Q: The target is the small peptidoglycan-associated lipoprotein from Paenibacillus.

Target sequence: MRKLLLLALLVTLITGCSSNDREKAIDYLVKNQTNDVTVIVFGDKPSERSYIIDLQKNLQYINENLRTDNPIANVSYIDVSEKQQYNLEEIFKIQTYPHIIVFEKNQIVLEAQTPDEIVRFYEKEK

Starting nanobody sequence: QVQLQESGGGLVQAGGSLRLSCAASGNISSINNMGWYRQAPGKEREFVAAIFGESRKFYADSVKGRFTISRDNAKNTVYLQMNSLKPEDTAVYYCASMSGAYWGQGTQVTVSS

A model of the two together, with the target as the first chain:
């Protein structure tokens, strides 16, 4: 009886916490996109100026050389130290910063730490 | 498609101020974050400022404390307030989406000594 109760609590906690919040968070993050690709950068401090410059250069390279007919247009920066509508760090298991998630529609196609990883990803798809 | 149009450039004396505007039109839901860039004659285009969302802002060291980026989502417009202008700020200023997918035509800023 005690072992069955503990097992039921574990199953309930696992199933109740992950699926609904994750799907809602993904919909929130990719909302209002006009093309298929959304790039989200997660950061924890404002000291990322060189990173933002590097991100733009790498995305511009992709759009000019790899995705000329369907450019990446949706790019966001999320400061995880500020209040968020969803617990994105827990939902996406983010442990290090900066962190990049690339969505094609509602599907995660890449998790990365550096902008040039996005370039390598789209070079391989080409 | 998105069209970006800069305005507000011109000639100004050193120490003066200008406010640039970048108006977006078309399918504006495809632009979430915007930046300002500049290109002086004979130089590569360089980053000036970026705004992510309502308040997350980034600046090049050469303009920090003098320039302020802001946005008015109701007007689909991003601004660059440029104070304490120096001759070194002379350039064509471009607004662009942070992905580099969309660029404006540019507006000339000339700062005379």
């Amino acid at each position: 009886m005690r072992k069955l109760l503990l097992l039921a609590l574990l199953v309930t906690l696992i199933t109740g916490c992950s699926s609904n919040d994750r799907e809602k968070a993904i919909d929130y993050l990719v909302k209002n996109q006009t093309n298929d690709v959304t790039v989200i950068v997660f950061g924890d401090k404002p000291s990322e100026r060189s990173y933002i410059i590097d991100l733009q250069k790498n995305l511009q390279y992709i759009n000019e050389n790899l995705r000329t007919d369907n450019p990446i247009a949706n790019v966001s920066y999320i400061d995880v130290s500020e209040k968020q509508q969803y617990n994105l760090e827990e939902i996406f298991k983010i442990q290090t910063y900066p962190h990049i998630i690339v969505f094609e529609k509602n599907q995660i196609v890449l998790e990365a730490q550096t902008p040039d990883e996005i370039v390598r990803f789209y070079e391989k798809e080409k | 498609q998105v069209q970006l149009q800069e305005s507000g450039g011109g000639l100004v004396q050193a120490g003066g101020s200008l406010r640039l505007s970048c108006a977006a039109s078309g399918n504006i839901s495809s632009i979430n974050n915007m930046g300002w860039y500049r290109q002086a004659p004979g130089k590569e285009r360089e980053f000036v400022a970026a705004i992510f969302g309502e308040s997350r802002k980034f600046y090049a060291d050469s303009v920090k404390g003098r320039f302020t980026i802001s946005r008015d989502n109701a007007k689909n417009t991003v601004y660059l307030q440029m104070n304490s202008l120096k001759p070194e700020d002379t350039a064509v200023y471009y607004c662009a989406s942070m992905s580099g997918a969309y660029w404006g035509q540019g507006t000339q800023v000339t700062v005379s000594s």

A: All structures and outcomes here are computed predictions, with no binding measured.

Q: The first round is F52V, numbering sequentially along each chain. The binder's Phe52, in CDR2, rests against target Ile52, Ser76 and Tyr77. Does the variant bind more tightly or more loosely than the starting design?

A: More loosely, by prediction, so Phe52 stays. Valine keeps only Tyr77, and among other shifts, binder Arg56 loses its salt bridge to target Asp79. Valine is probably too short to cover this patch.

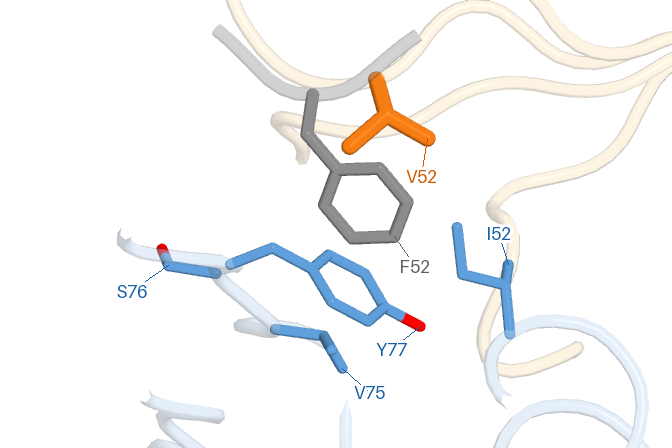
F52V with target Ile52, Ser76 and Tyr77, showing the old side chain in gray, the new in orange and the target's residues in blue. The close-ups each come from a single predicted structure, whose polar contacts are dashed; the discussion ignores those that don't recur across predictions.

Q: Binder Ser29, in CDR1, grazes target Asn32 and Thr34. Does S29K give the target a stronger partner?

A: No, an equivalent one is predicted, and the mutation is dropped. Lysine only brushes target Asn32 and Gln33, apparently finding little to hold.

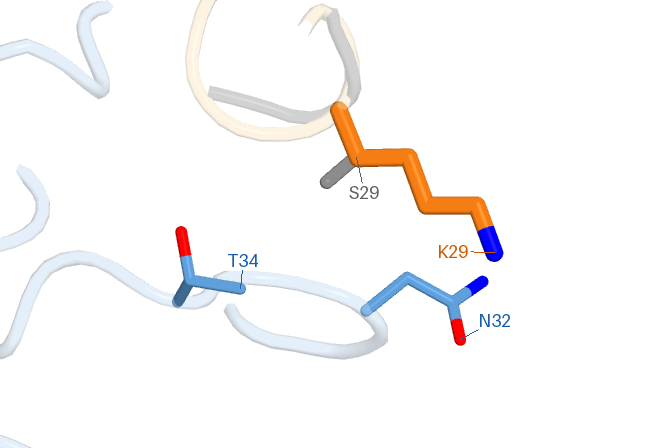
S29K beside target Asn32 and Thr34.

Q: Binder Arg56, in CDR2, lies against target Tyr77 and forms salt bridges with Asp79 and Glu82. Is R56L predicted to be an improvement?

A: Yes, and it becomes the best design so far. Leucine gives up the salt bridges, keeps Tyr77 and reaches target Pro46, as does binder Phe58. Exposed salt bridges often contribute little because water competes for the charges, so a compact nonpolar neighbor may suit Tyr77 better.

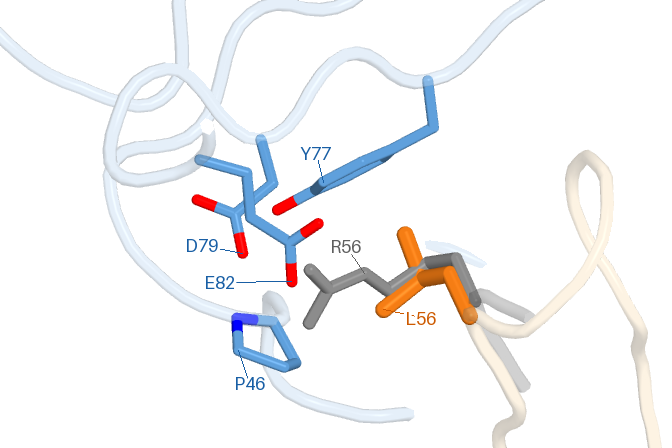
R56L with target Pro46, Tyr77, Asp79 and Glu82.

Q: With Leu56 in place, F52M replaces the binder's ring against target Ile52, Ser76 and Tyr77. Is binding tighter or looser?

A: Much looser in the prediction, so Phe52 remains. Methionine touches the same residues, although binder Leu56 and Phe58 lose target Pro46. The contacts hardly explain so large a drop; perhaps a flexible chain cannot replace a flat, rigid ring.

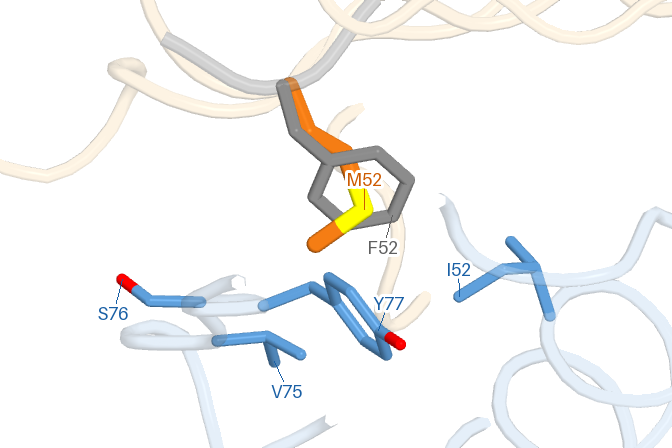
F52M with target Ile52, Val75, Ser76 and Tyr77.

Q: The next round pairs Y59S with S99V. Binder Tyr59, in CDR2, hydrogen-bonds through its backbone to target Arg49. Binder Ser99, in CDR3, hydrogen-bonds with target Asn63 and the Ile72 backbone, and touches Ala73 and Val75. Is this a stronger partner?

A: No, a far weaker one is expected, and neither mutation is kept. No reliable binding arrangement emerges. Valine lacks serine's hydroxyl and could crowd the target backbone, but either mutation might be responsible.

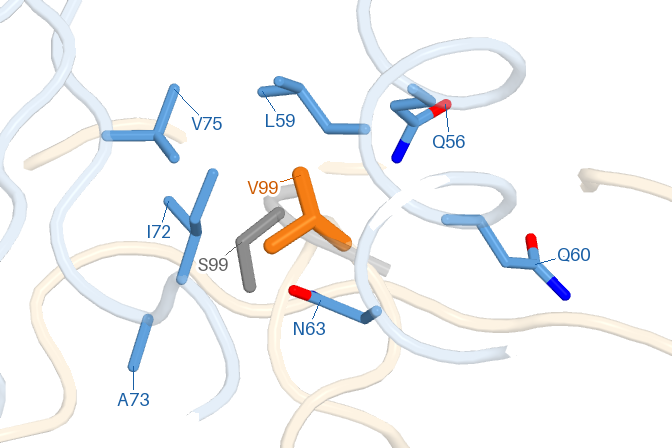
S99V with target Asn63, Ile72, Ala73 and Val75.

Q: Binder Ile28, in CDR1, has no consistent target contact, while Phe58, in CDR2, leans on target Pro46 and Ile52. Is I28V with F58W an improvement?

A: No, it is a large predicted step backward and is set aside. The binder's placement becomes uncertain. Tryptophan may be too bulky here, though an effect of Val28 on its loop cannot be excluded.

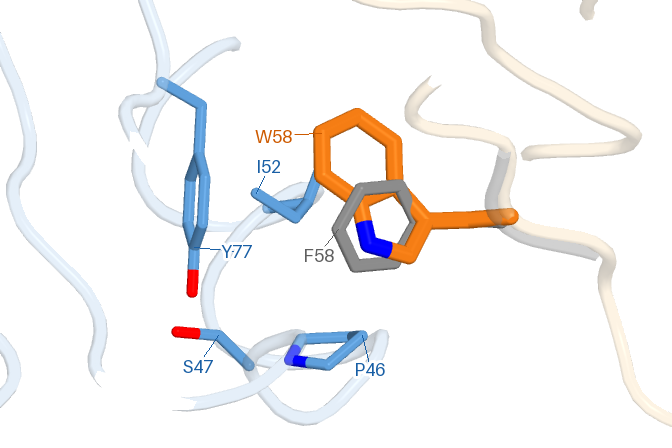
F58W laid onto the earlier design's pose, with target Pro46, Ser47, Ile52 and Tyr77.

Q: Binder Ala101, in CDR3, only just reaches target Asn63, Pro71, Ile72 and Ala73. Does A101L bind more tightly or more loosely than the best design so far?

A: More tightly, as modelled, so it is carried forward with Leu56. Leucine settles against Asn63, Pro71 and Ala73, probably filling space that alanine leaves open. Binder Ser97 and Ser99 gain backbone hydrogen bonds to target Gln56 and Gln60, respectively, though Ser99 loses its bond to target Ile72.

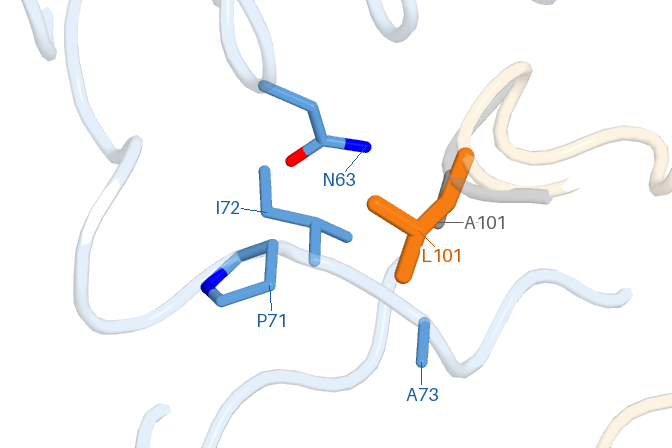
A101L with target Asn63, Pro71, Ile72 and Ala73.

Q: Binder Phe58 now contacts target Ile52 and Tyr77, and Ser97, in CDR3, has that bond to target Gln56. Do F58H and S97H make a stronger partner?

A: No, a much weaker one by prediction, and both are discarded. His58 meets target Pro46, Ser47 and Ile52 but not Tyr77. His97 loses the bond and merely skims target Ala73 and Val75. Either the more polar ring at 58 or the lost bond could be costly.

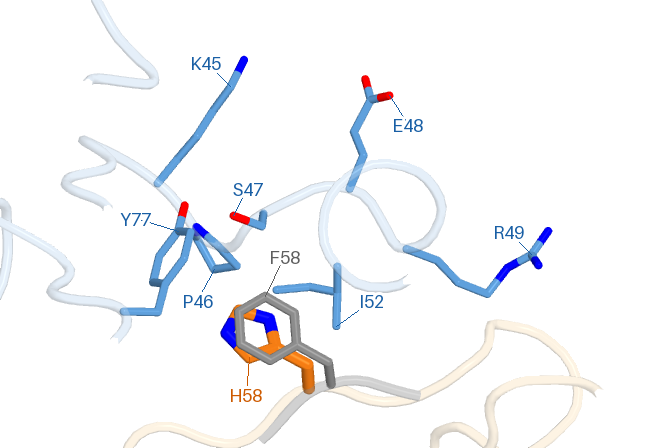
F58H with target Pro46, Ser47, Ile52 and Tyr77.

Q: Binder Ser29 now hydrogen-bonds to the backbone of target Asn32, while Ser99 bonds with target Gln60 and Asn63 and touches Ala73. Is S29G with S99D an improvement?

A: No, the computed result is far worse, with no dependable pose, so both serines stay. Aspartate may put a charge too near backbone carbonyls, and glycine may loosen CDR1; their effects cannot be separated.

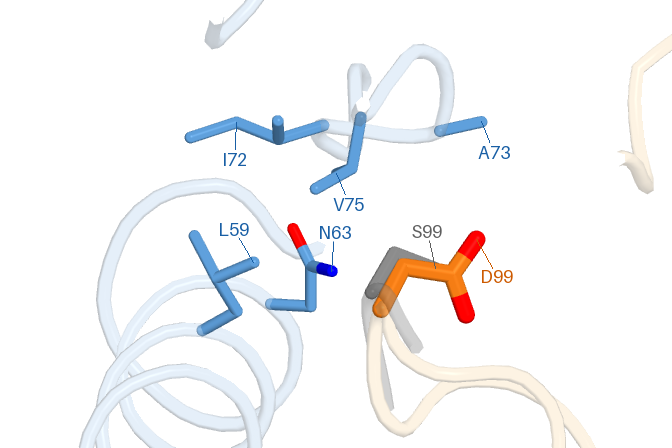
S99D with target Leu59, Asn63, Ile72 and Ala73.

Q: F58Q and Y59E change neighbors in CDR2. Phe58 sits against target Ile52 and Tyr77, and Tyr59 now just grazes target Arg49. Is binding tighter or looser?

A: Predicted binding is far looser, and the pair is dropped. Gln58 only brushes target Pro46, Ser47 and Ile52, and Glu59 finds no lasting contact, even with the positive Arg49. Lost hydrophobic packing is a plausible cause, though not an isolated one.

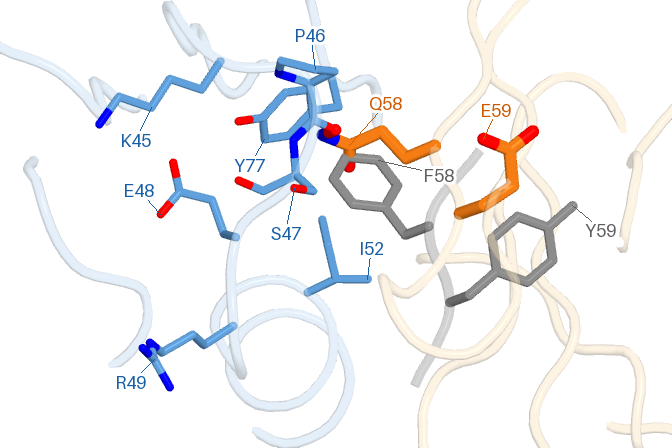
F58Q and Y59E with target Pro46, Arg49, Ile52 and Tyr77.

Q: Binder Ser30, in CDR1, hydrogen-bonds to target Thr34. Does S30R make a stronger partner?

A: No, an equivalent one in the prediction, so Ser30 stays. Arginine reaches target Ala73, while CDR1 loses contacts with target Thr34 and Asn32. The gain and losses may cancel.

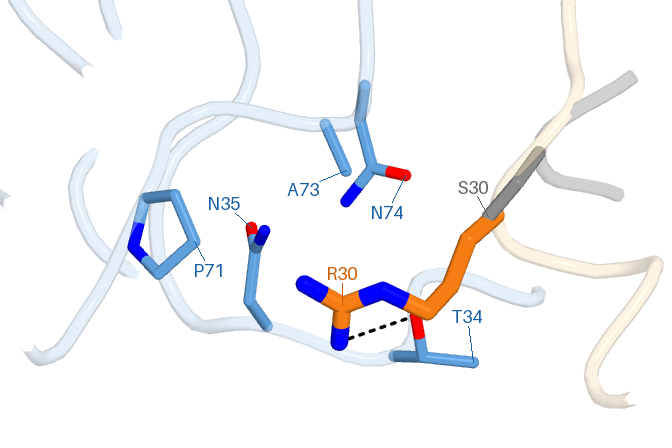
S30R with target Thr34, Asn35 and Ala73.

Q: Binder Leu56 now rests on target Tyr77. Is L56I predicted to improve on the best design so far?

A: No, it is roughly equal and is not adopted. Isoleucine keeps Tyr77 and adds target Asp79, suggesting that either nonpolar shape serves here.

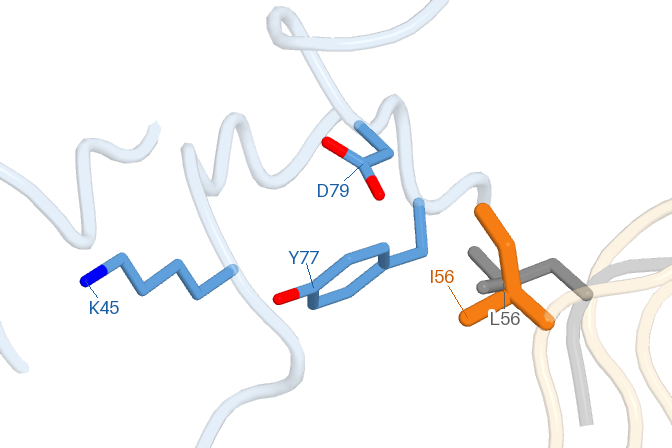
L56I with target Lys45, Tyr77 and Asp79.

Q: L56Y changes that same neighbor of Tyr77, together with M98F in CDR3, where methionine touches target Gln56. Does this bind more tightly or more loosely?

A: Much more loosely, as computed, so neither is kept. Tyr56 hydrogen-bonds to target Tyr77, and Phe98 spreads over target Ile52, Leu55, Gln56, Leu59 and Val75. However, binder Phe52 loses target Ile52, and binder Ser97 loses its bond to Gln56. The added rings may displace more useful contacts than they create.

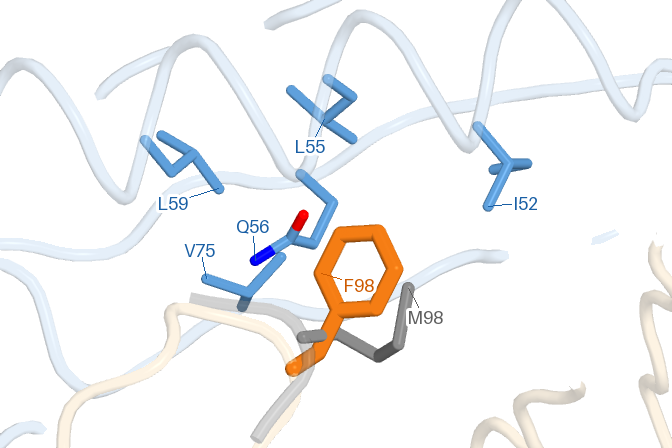
M98F with target Ile52, Leu55, Gln56, Leu59 and Val75.

Q: Binder Phe52 covers target Ile52, Ser76 and Tyr77, and Gly100, in CDR3, lightly touches target Gln56 and Gln60. Does F52V with G100N give a stronger partner?

A: No, a far weaker one is predicted, with no settled placement, and it is discarded. F52V alone is unfavorable in the first round, so it probably contributes. The asparagine's share is unknown.

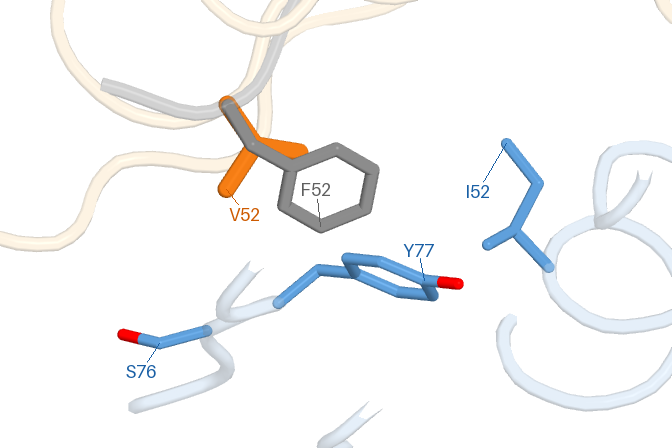
F52V laid onto the earlier design's pose, with target Ile52, Ser76 and Tyr77.

Q: F52Y adds a hydroxyl to the ring on that same patch, while S99H replaces the serine beside target Gln60, Asn63 and Ala73. Is the pair an improvement?

A: No, it is a large step backward in the prediction, and the best design so far stands. There is no trustworthy pose to interpret. Histidine may be too large, or the tyrosine hydroxyl may lack a partner.

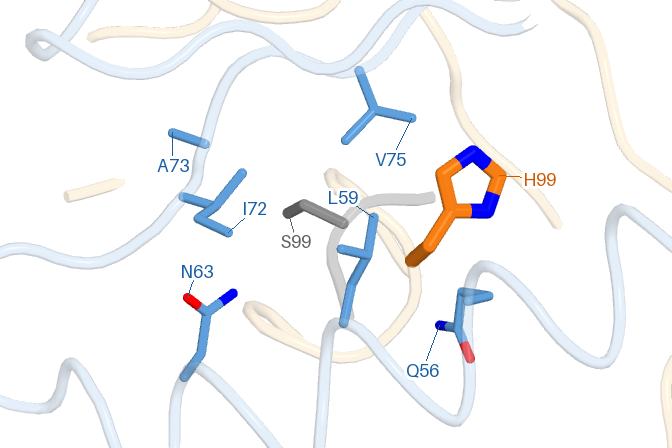
S99H laid onto the earlier design's pose, with target Leu59, Asn63, Ile72 and Ala73.

Q: Binder Asn33, in CDR1, hydrogen-bonds to the backbone of target Val75, and Leu56 lies on target Tyr77. With N33A and L56I, is binding tighter or looser?

A: Tighter, by prediction, and both are kept. Ala33 nestles against Val75, and Ile56 holds Tyr77. The binder's own Asn32 now hydrogen-bonds to the Val75 backbone and to target Ser76, though some contacts elsewhere disappear. Since L56I alone is about neutral, N33A probably drives the gain, perhaps by letting its neighbor approach the target strand.

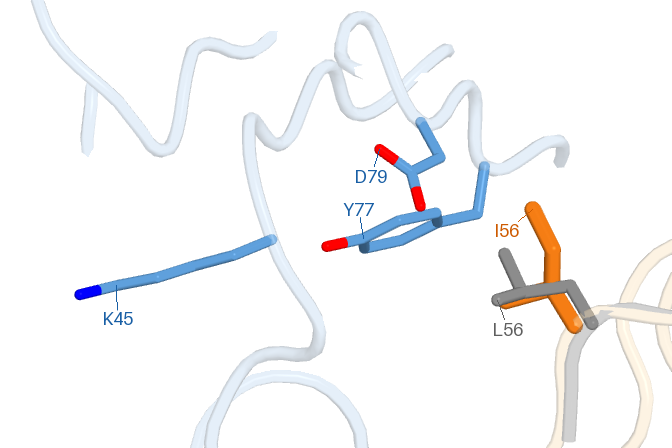
L56I beside target Lys45, Tyr77 and Asp79.

Q: Which design is best overall?

A: The one carrying N33A, R56I and A101L relative to the start, which it is predicted to surpass by a wide margin.

Final sequence: QVQLQESGGGLVQAGGSLRLSCAASGNISSINAMGWYRQAPGKEREFVAAIFGESIKFYADSVKGRFTISRDNAKNTVYLQMNSLKPEDTAVYYCASMSGLYWGQGTQVTVSS

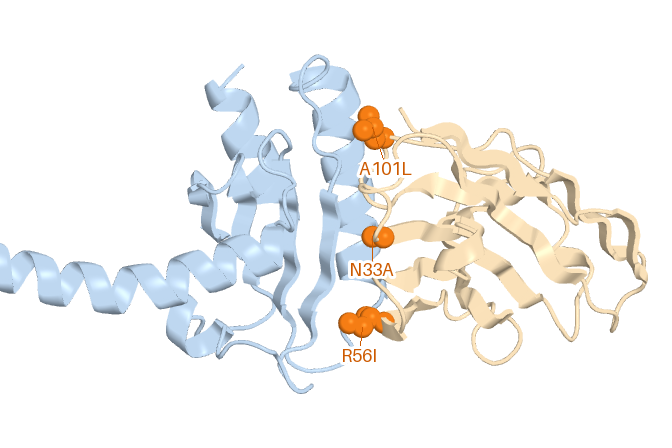
The final complex, with the target pale blue, the binder pale orange and side chains that differ from the start as orange spheres.

Q: What does this target want from a binder?

A: The predictions favor phenylalanines at binder positions 52 and 58, spanning Ile52 on a target helix and Tyr77 on a target strand, with leucine or isoleucine at 56 alongside. They also favor leucine at 101 against target Asn63, Pro71 and Ala73, and alanine at 33, with binder Asn32 bonding to the strand. Binder Ser99 supplies backbone hydrogen bonds, while framework Tyr37, Phe47, Asp61 and Trp103 meet target Gln56, Ile53, Arg49 and Gln60, respectively, though no round tests those framework residues.

Long positive side chains at binder positions 29 and 30 bring no predicted benefit. The predictions argue against valine or methionine at 52 and, less certainly because the mutations come in pairs, against replacing Phe58 or Ser99 or adding rings at both 56 and 98.